Mutating a minibinder against an Alteromonadaceae NAD(P)H-dependent oxidoreductase

The site on this NAD(P)H-dependent oxidoreductase from Alteromonadaceae posed a problem of mixed chemistry. Built largely from loops, it placed backbone amides and carbonyls among aromatic rings and charges of both signs. A partner had to cover nonpolar surface while replacing the hydrogen bonds that polar groups lose when water is displaced.

Target sequence: MHVIKALNWRYSVKQFSDHKLSQWQLDELLEATRLSPSSYGLQPYKILVISSQTLRERLVPFAFSQQQVSSSSHLLVFATRTDINTSLVDEYVSLASTKKGASPDSLAGYAEMAKSAINGMTKAQREQWAQQQTFVALGNMLTSAAMMEIDTCPIGGFEPDAFDRVLGLEAQQLTTTVICPIGRRDPSDKYGHYEKVRFDKNHLVMEQ

Starting 74-residue minibinder: SLRELVRAFQELDQDFVLLQAPESVLESSEEALEAFVARFARKTRPGGLPAAVARQLLARASGETPEEAARRVS

Predicted starting complex, target first:
Amino acid sequence: MHVIKALNWRYSVKQFSDHKLSQWQLDELLEATRLSPSSYGLQPYKILVISSQTLRERLVPFAFSQQQVSSSSHLLVFATRTDINTSLVDEYVSLASTKKGASPDSLAGYAEMAKSAINGMTKAQREQWAQQQTFVALGNMLTSAAMMEIDTCPIGGFEPDAFDRVLGLEAQQLTTTVICPIGRRDPSDKYGHYEKVRFDKNHLVMEQ
Amino acid sequence: SLRELVRAFQELDQDFVLLQAPESVLESSEEALEAFVARFARKTRPGGLPAAVARQLLARASGETPEEAARRVS
Repeated sequence: MHVIKALNWRYSVKQFSDHKLSQWQLDELLEATRLSPSSYGLQPYKILVISSQTLRERLVPFAFSQQQVSSSSHLLVFATRTDINTSLVDEYVSLASTKKGASPDSLAGYAEMAKSAINGMTKAQREQWAQQQTFVALGNMLTSAAMMEIDTCPIGGFEPDAFDRVLGLEAQQLTTTVICPIGRRDPSDKYGHYEKVRFDKNHLVMEQ
Repeated sequence: SLRELVRAFQELDQDFVLLQAPESVLESSEEALEAFVARFARKTRPGGLPAAVARQLLARASGETPEEAARRVS
């Protein structure tokens, strides 16, 4: 499906059918999401894939009873690292040197720049920066899903502290940033035929 | 009324879901609905858009500022 057609086809699904995505569809979507860009390539997030009906039912009250959390095929939880420090850069440098077949010394200038940038931020600035990276991955996932005809519903109205508690994320230095049920729309979902409201291209796009 | 405002908001909450109250809450007493929206304002990410929307709905229903409405029901 061409990207513009896919983006017109998708909407934020309010009622999912009981259809389950194939493992192949899920794997392809997660691979596309894994390839998201991030500042310095630091990828300060993890994506939890929740299929367990029992676990999702426990989460529903903390999404204000939004049933998509448990009725969809899977729930994706985009969690942001809370340990934004120089160790994160070391993780990246170790990976990059292995992938490039290069010594860590060859990346020392890059590493120093990234560490200096992190050290120059307050805790709140680090948290905001890491959440920005997580939303880039979310946006990439939504487009990729649409191109694969996978329905999604990004949700901001939930209790982050409760999700973190139920999922045991604090002990893993993670916090929930955004959640997204994925699956197949129920044809009776009235929102599926609502017109998209977007400013005209000339309104949003400023040519210089 | 708060109920009418919440229903109207939900019809427009199409793109990135901020607040979708279940029908049982929408059909409940005005007091129960107000408590639900107030809990939403308190329990979602501080300083985030979901909390701000909830405060605006409370304020518009009561004629208060968002801050006044939030304090009254907290």

All structures and binding effects described here were estimated by computation and would need confirming by experiment. Each mutant was made from the current lead, initially the starting design.

1. The first mutant combined Q14H, F16L, F40L and P50I. Binder Gln14 had touched target Lys14, Tyr194 and Glu195, Phe16 had occupied a nonpolar pocket including target Phe135, Leu138 and Pro154, and binder Phe40 and Pro50 had covered target Gly157. Predicted affinity fell sharply. No reliable pose emerged, although a smaller residue at position 16 may have underfilled the pocket.

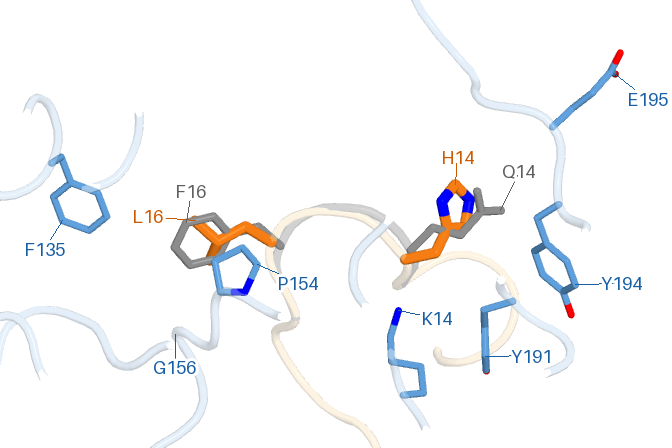
F16L and Q14H, with old side chains gray, new ones orange and target residues blue, including Lys14, Phe135, Pro154 and Tyr194. In every panel, a dashed line is a polar contact in that particular model; the text counts only contacts that most of the models share.

2. Q14I and P50H replaced the binder's loop glutamine, hydrogen-bonded to the backbone of target Glu195, and its helix 4 proline beside target Gly157. The pair was predicted to diminish binding. Ile14 lay against target Tyr191 and Tyr194 without the bond to Glu195, while His50 only grazed target Gly156. Either change could have been responsible.

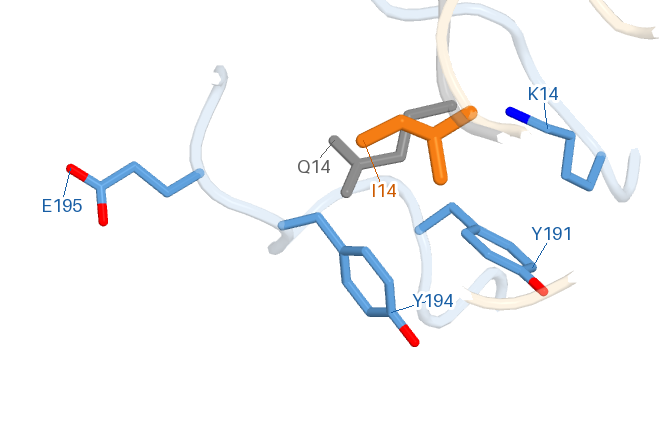
Q14I beside target Lys14, Tyr191, Tyr194 and Glu195.

3. Q20I altered a binder loop residue resting on target Gln66. The mutant was less likely to bind, by the model. Ile20 touched target Lys14 as well as Gln66, but binder Gln14 lost its bond to target Glu195, and binder Pro22 left target Ser65. The substitution may have shifted the surrounding loop.

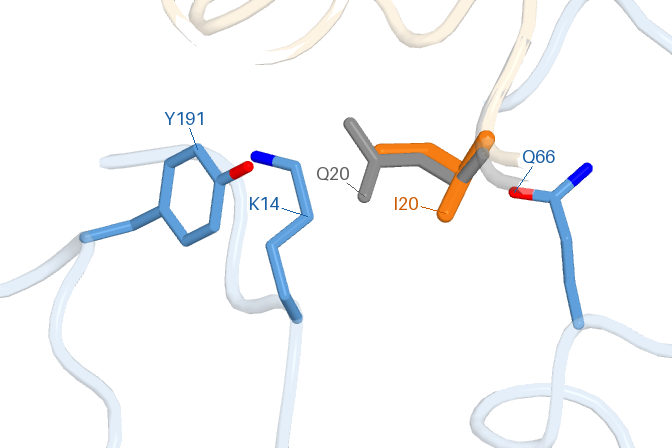
Q20I near target Lys14, Gln66 and Tyr191.

4. E11S and K43M removed two binder charges. Glu11 in helix 1 had formed a salt bridge with target Lys190 and a hydrogen bond with Tyr194, while Lys43 in helix 3 had lain against target Glu159. Predicted affinity fell, and the binder could not be placed with confidence. Serine could not supply the salt bridge, a plausible cause that was never tested alone.

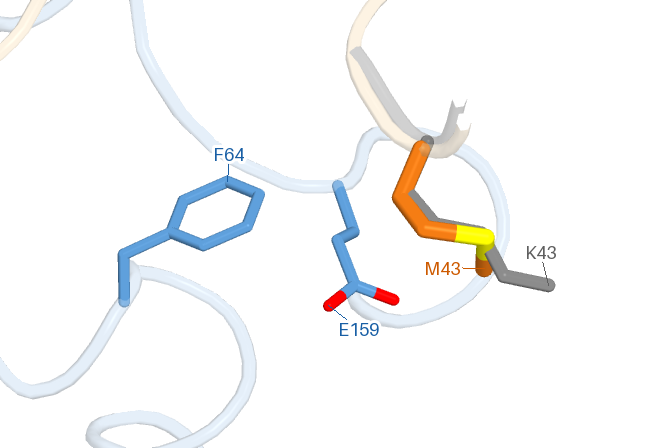
K43M with target Phe64 and Glu159.

5. R39L replaced a helix 3 arginine that touched target Phe64 and formed a salt bridge with Glu159. Predicted affinity was essentially unchanged, and the current lead was retained. Leu39 only brushed Phe64, binder Pro50 reached target Gly156, and binder Gln14, Phe16 and Val17 lost some contact. The salt bridge thus appeared dispensable, perhaps because pairing the charges barely repaid their desolvation.

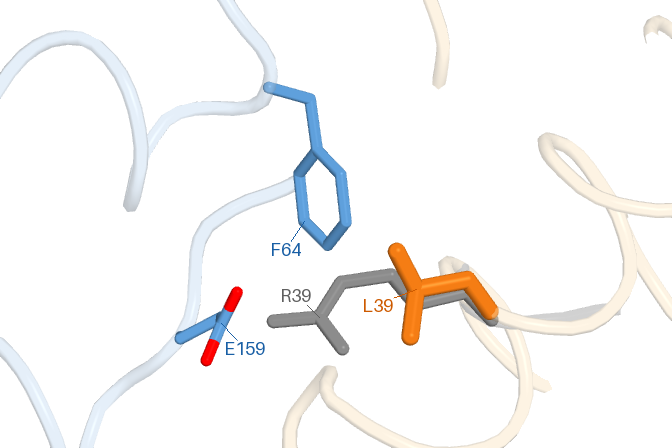
R39L beside target Phe64 and Glu159.

6. F16T, L18Y, K43Y and P50L came together. Binder Phe16 had filled the target's Phe135 pocket, Leu18 had skimmed target Gly157, and binder Lys43 and Pro50 had met target Glu159 and Gly157, respectively. The set was predicted to destabilize the complex severely. There was no dependable pose to inspect, but small, polar threonine seemed a poor substitute for a ring in nonpolar surroundings.

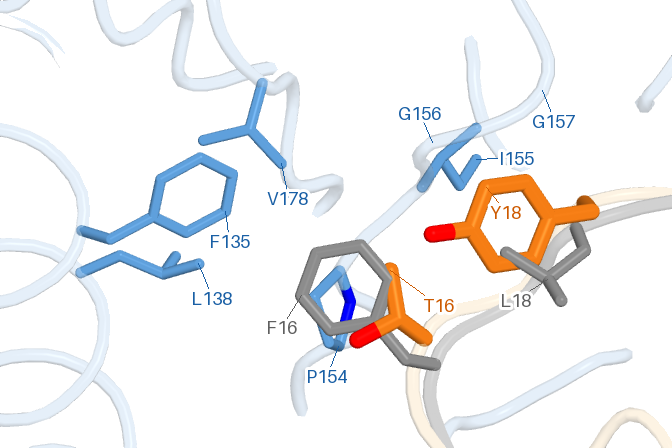
F16T and L18Y among target residues including Phe135, Leu138, Pro154 and Gly157.

7. V17S changed a binder loop valine that touched target Lys14, Cys153 and Ile155 while its backbone paired with those of Pro154, Gly156 and Gly157. The mutation was predicted to boost binding and gave a new lead. Ser17 kept the pairing and added a hydrogen bond to target Gln66, while binder Asp13 and Phe16 took over from Gln14 in bonding to target Lys14. A small hydroxyl probably suited this partly polar recess.

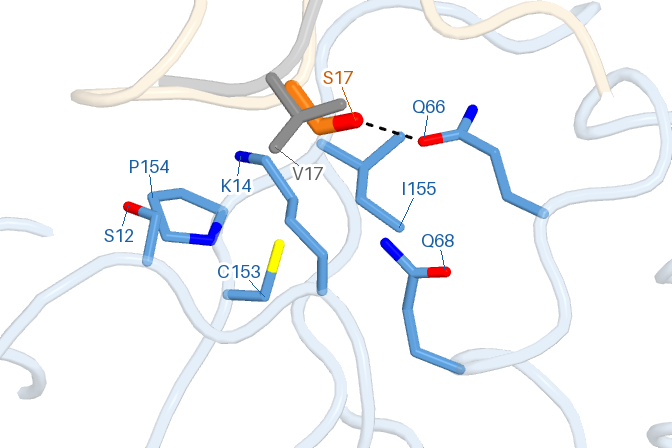
V17S among target residues including Lys14, Gln66, Cys153 and Ile155.

8. K43L and R55I were added to the Ser17 lead. Binder Lys43 had leaned on target Glu159 without a salt bridge, and Arg55 in helix 4 had made no lasting contact. Predicted affinity rose, and both mutations were carried forward. Leu43 still touched Glu159 and Ile55 stayed out of the interface, so the contacts did not explain the gain.

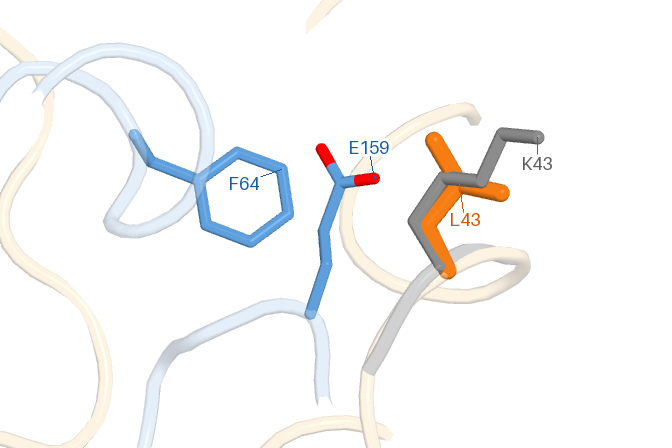
K43L near target Phe64 and Glu159.

9. F36W enlarged a helix 3 ring lying on target Phe64, and L49E put a charge at a helix 4 position with no stable target contact. The pair was predicted to stabilize the complex and joined the current lead. Trp36 remained on Phe64, while binder Pro22 left target Ser65. The broader indole may have covered Phe64 better, though Glu49 could also have contributed.

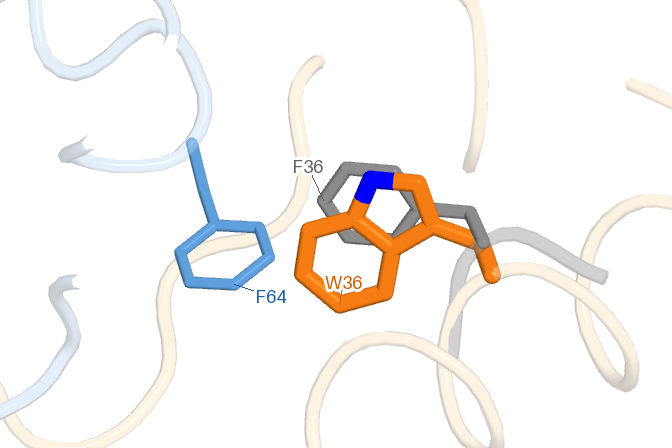
F36W against target Phe64.

10. This mutant carried Q10E, E27D, W36F and Q56R. The backbone of binder Gln10 had bonded to target Tyr191, binder Trp36 had met target Phe64, and the other two residues had lacked steady partners. Predicted affinity fell steeply. Both contacts survived, but binder Gln14 left Tyr191 and binder Phe16 lost its backbone bond to target Lys14. These modest changes did not readily explain so large a loss.

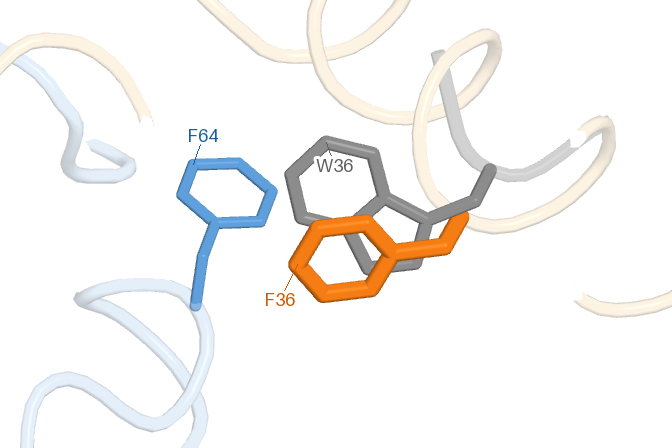
W36F against target Phe64.

11. Q14D and L43K changed binder Gln14, which had touched target Tyr191 and bonded to the Glu195 backbone, and binder Leu43, beside target Glu159. In predicted binding, the mutant scored below the current lead. Asp14 met target Tyr191 and Tyr194 but could not donate glutamine's hydrogen bond, and binder Phe16 slipped off target Phe135. Those losses may have mattered, as may the restored lysine, which still touched Glu159.

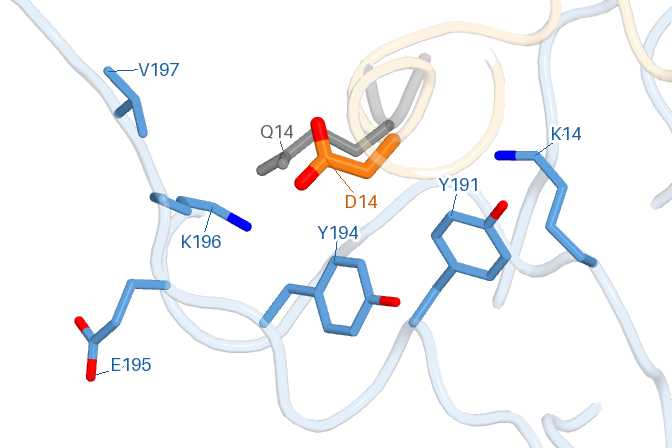
Q14D with target residues including Tyr191, Tyr194 and Glu195.

12. F40Y and R45M altered helix 3 and the following loop. Binder Phe40 had covered target Phe64 and Gly157, and binder Arg45 had rested on target Pro160 while bonding to the Thr176 backbone. The mutant was far less likely to bind, by the model. Tyr40 kept its partners, while Met45 met target Gly156, Phe158 and Pro160 without the hydrogen bond. Binder Phe16 and Thr44 left target Phe135 and Gly157, respectively. The missing bond or an awkwardly placed hydroxyl could have been costly.

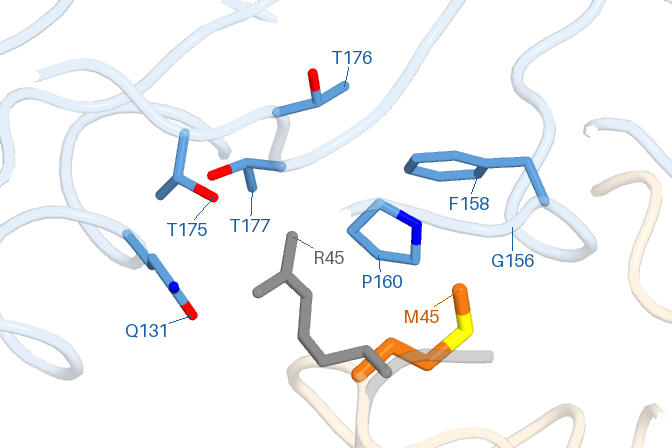
R45M near target residues including Gly156, Phe158, Pro160 and Thr176.

13. E11F, D13E, S17F and R45D replaced binder residues that had made polar contacts with target Lys190, Lys14, Gln66 and Thr176, respectively. Together they were predicted to diminish binding greatly. Phe11 found no steady partner, Glu13 only grazed target Tyr191, and Asp45 kept just target Pro160. Phe17 preserved the backbone pairing and packed more widely, but the added packing apparently could not offset the lost polar bonds.

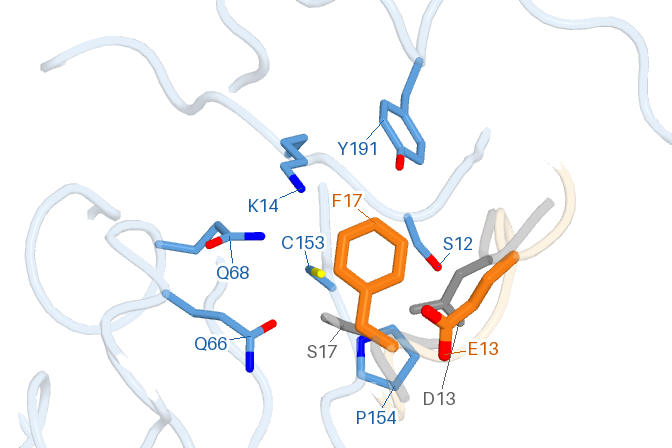
S17F and D13E among target residues including Lys14, Gln66, Cys153 and Tyr191.

14. Q20P, E27D, R45G and P50E were combined. Binder Gln20 had touched target Lys14 and Gln66, Glu27 had lacked a steady partner, Arg45 had engaged target Pro160 and Thr176, and Pro50 had covered target Gly156 and Gly157. Predicted affinity fell. Pro20 met target Phe64 and Gln66, Gly45 scarcely reached Pro160, and Glu50 kept only Gly156. Thinner coverage of that target loop was one possible cause.

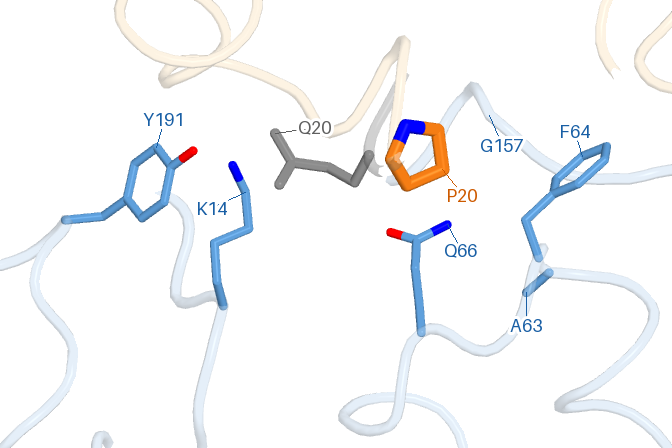
Q20P beside target residues including Lys14, Phe64 and Gln66.

15. A8E, F9H and Q10M in helix 1 accompanied the loop mutation T44V. Of the helix residues, only Gln10 had steadily engaged the target, through a backbone bond to Tyr191, while Thr44 had touched target Phe64 and Gly157. The set was predicted to boost binding and became the current lead. Met10 and Val44 kept those contacts, and binder Leu43 reached Phe64, though binder Phe16 lost its bond to target Lys14. Valine's methyl in place of a hydroxyl may have suited Phe64, but its effect was not isolated.

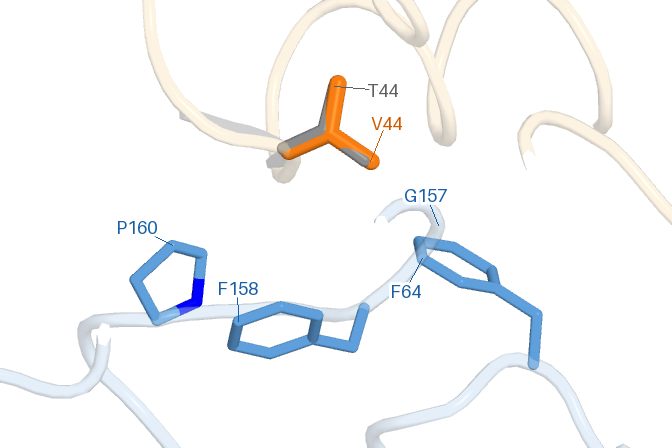
T44V with target Phe64, Gly157, Phe158 and Pro160.

16. F16Y and S17R changed the binder ring seated on target Phe135, Leu138 and Pro154, and the serine bonded to target Gln66. They were predicted to destabilize the complex. Tyr16 lost Leu138, Arg17 bonded to the backbone of target Ser12 instead of Gln66, and binder Met10, Asp13 and Gln14 lost their earlier hydrogen bonds. Although other bonds formed, the added bulk may have displaced the loop.

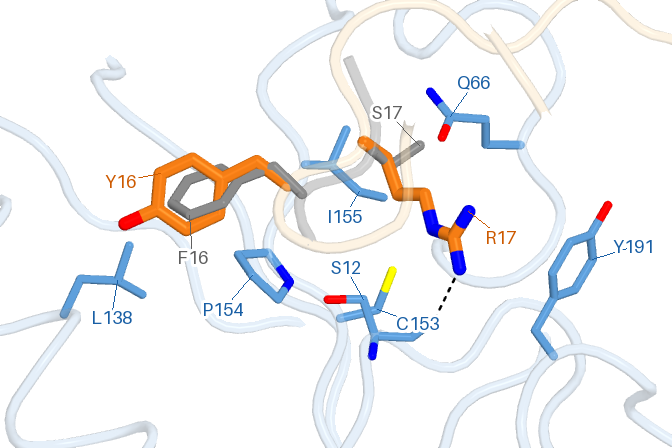
S17R and F16Y among target residues including Ser12, Gln66, Leu138 and Pro154.

17. Q20W, P22R, F40E and L43K spanned two regions. Binder Gln20 and Pro22 had between them touched target Lys14, Ser65 and Gln66, while binder Phe40 and Leu43 had shared target Phe64. The mutant scored far below the current lead in predicted binding. Trp20 kept only Gln66, Arg22 made glancing contacts, and Lys43 left Phe64. Glu40 sat close to target Glu159, suggesting that charge repulsion contributed.

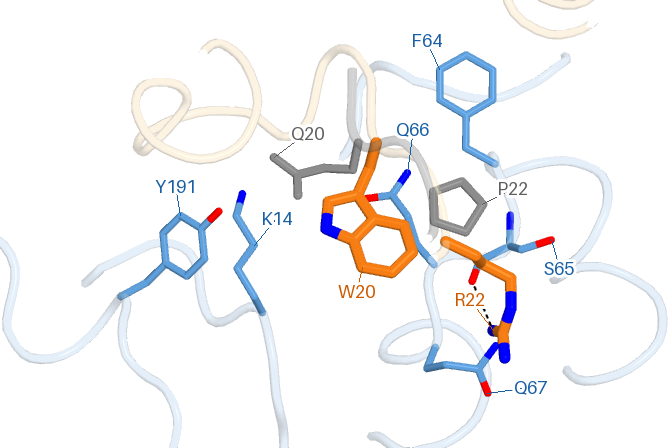
Q20W and P22R near target residues including Lys14, Ser65, Gln66 and Gln67.

Mutant 15 was the best design overall, carrying A8E, F9H, Q10M, V17S, F36W, K43L, T44V, L49E and R55I. Its interface was modelled with confidence, and it scored far above the starting design in predicted binding.

Final sequence: SLRELVREHMELDQDFSLLQAPESVLESSEEALEAWVARFARLVRPGGEPAAVAIQLLARASGETPEEAARRVS

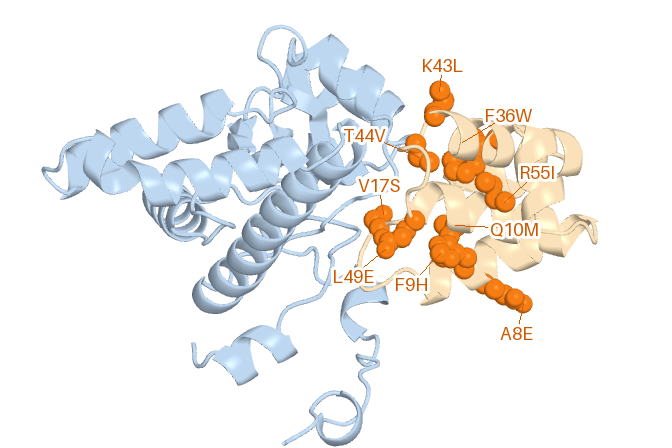
The final complex, with the target pale blue, the binder pale orange and side chains that differ from the start as orange spheres.

The predictions favored a binder loop, residues 13 to 17, held to the target by backbone hydrogen bonds, with phenylalanine at 16 in the nonpolar pocket and serine at 17 reaching target Gln66. That serine was the only gain traced to a single mutation. Binder Glu11 and Asp15 paired with target Lys190 and Arg198, although Asp15 was never varied. Binder Gln14 and Arg45 donated hydrogen bonds to the target backbone, at Glu195 and Thr177 in the final model.

Around target Phe64 and Gly157, the predictions favored a nonpolar binder face of Trp36, Phe40, Leu43, Val44 and Pro50, while the salt bridge from binder Arg39 seemed optional. They disfavored isoleucine at 20 and, on the weaker evidence of combined mutations, replacing Phe16, adding bulk at 17, removing the side-chain bonds at 11, 14 or 45, and placing an acid at 40 beside target Glu159.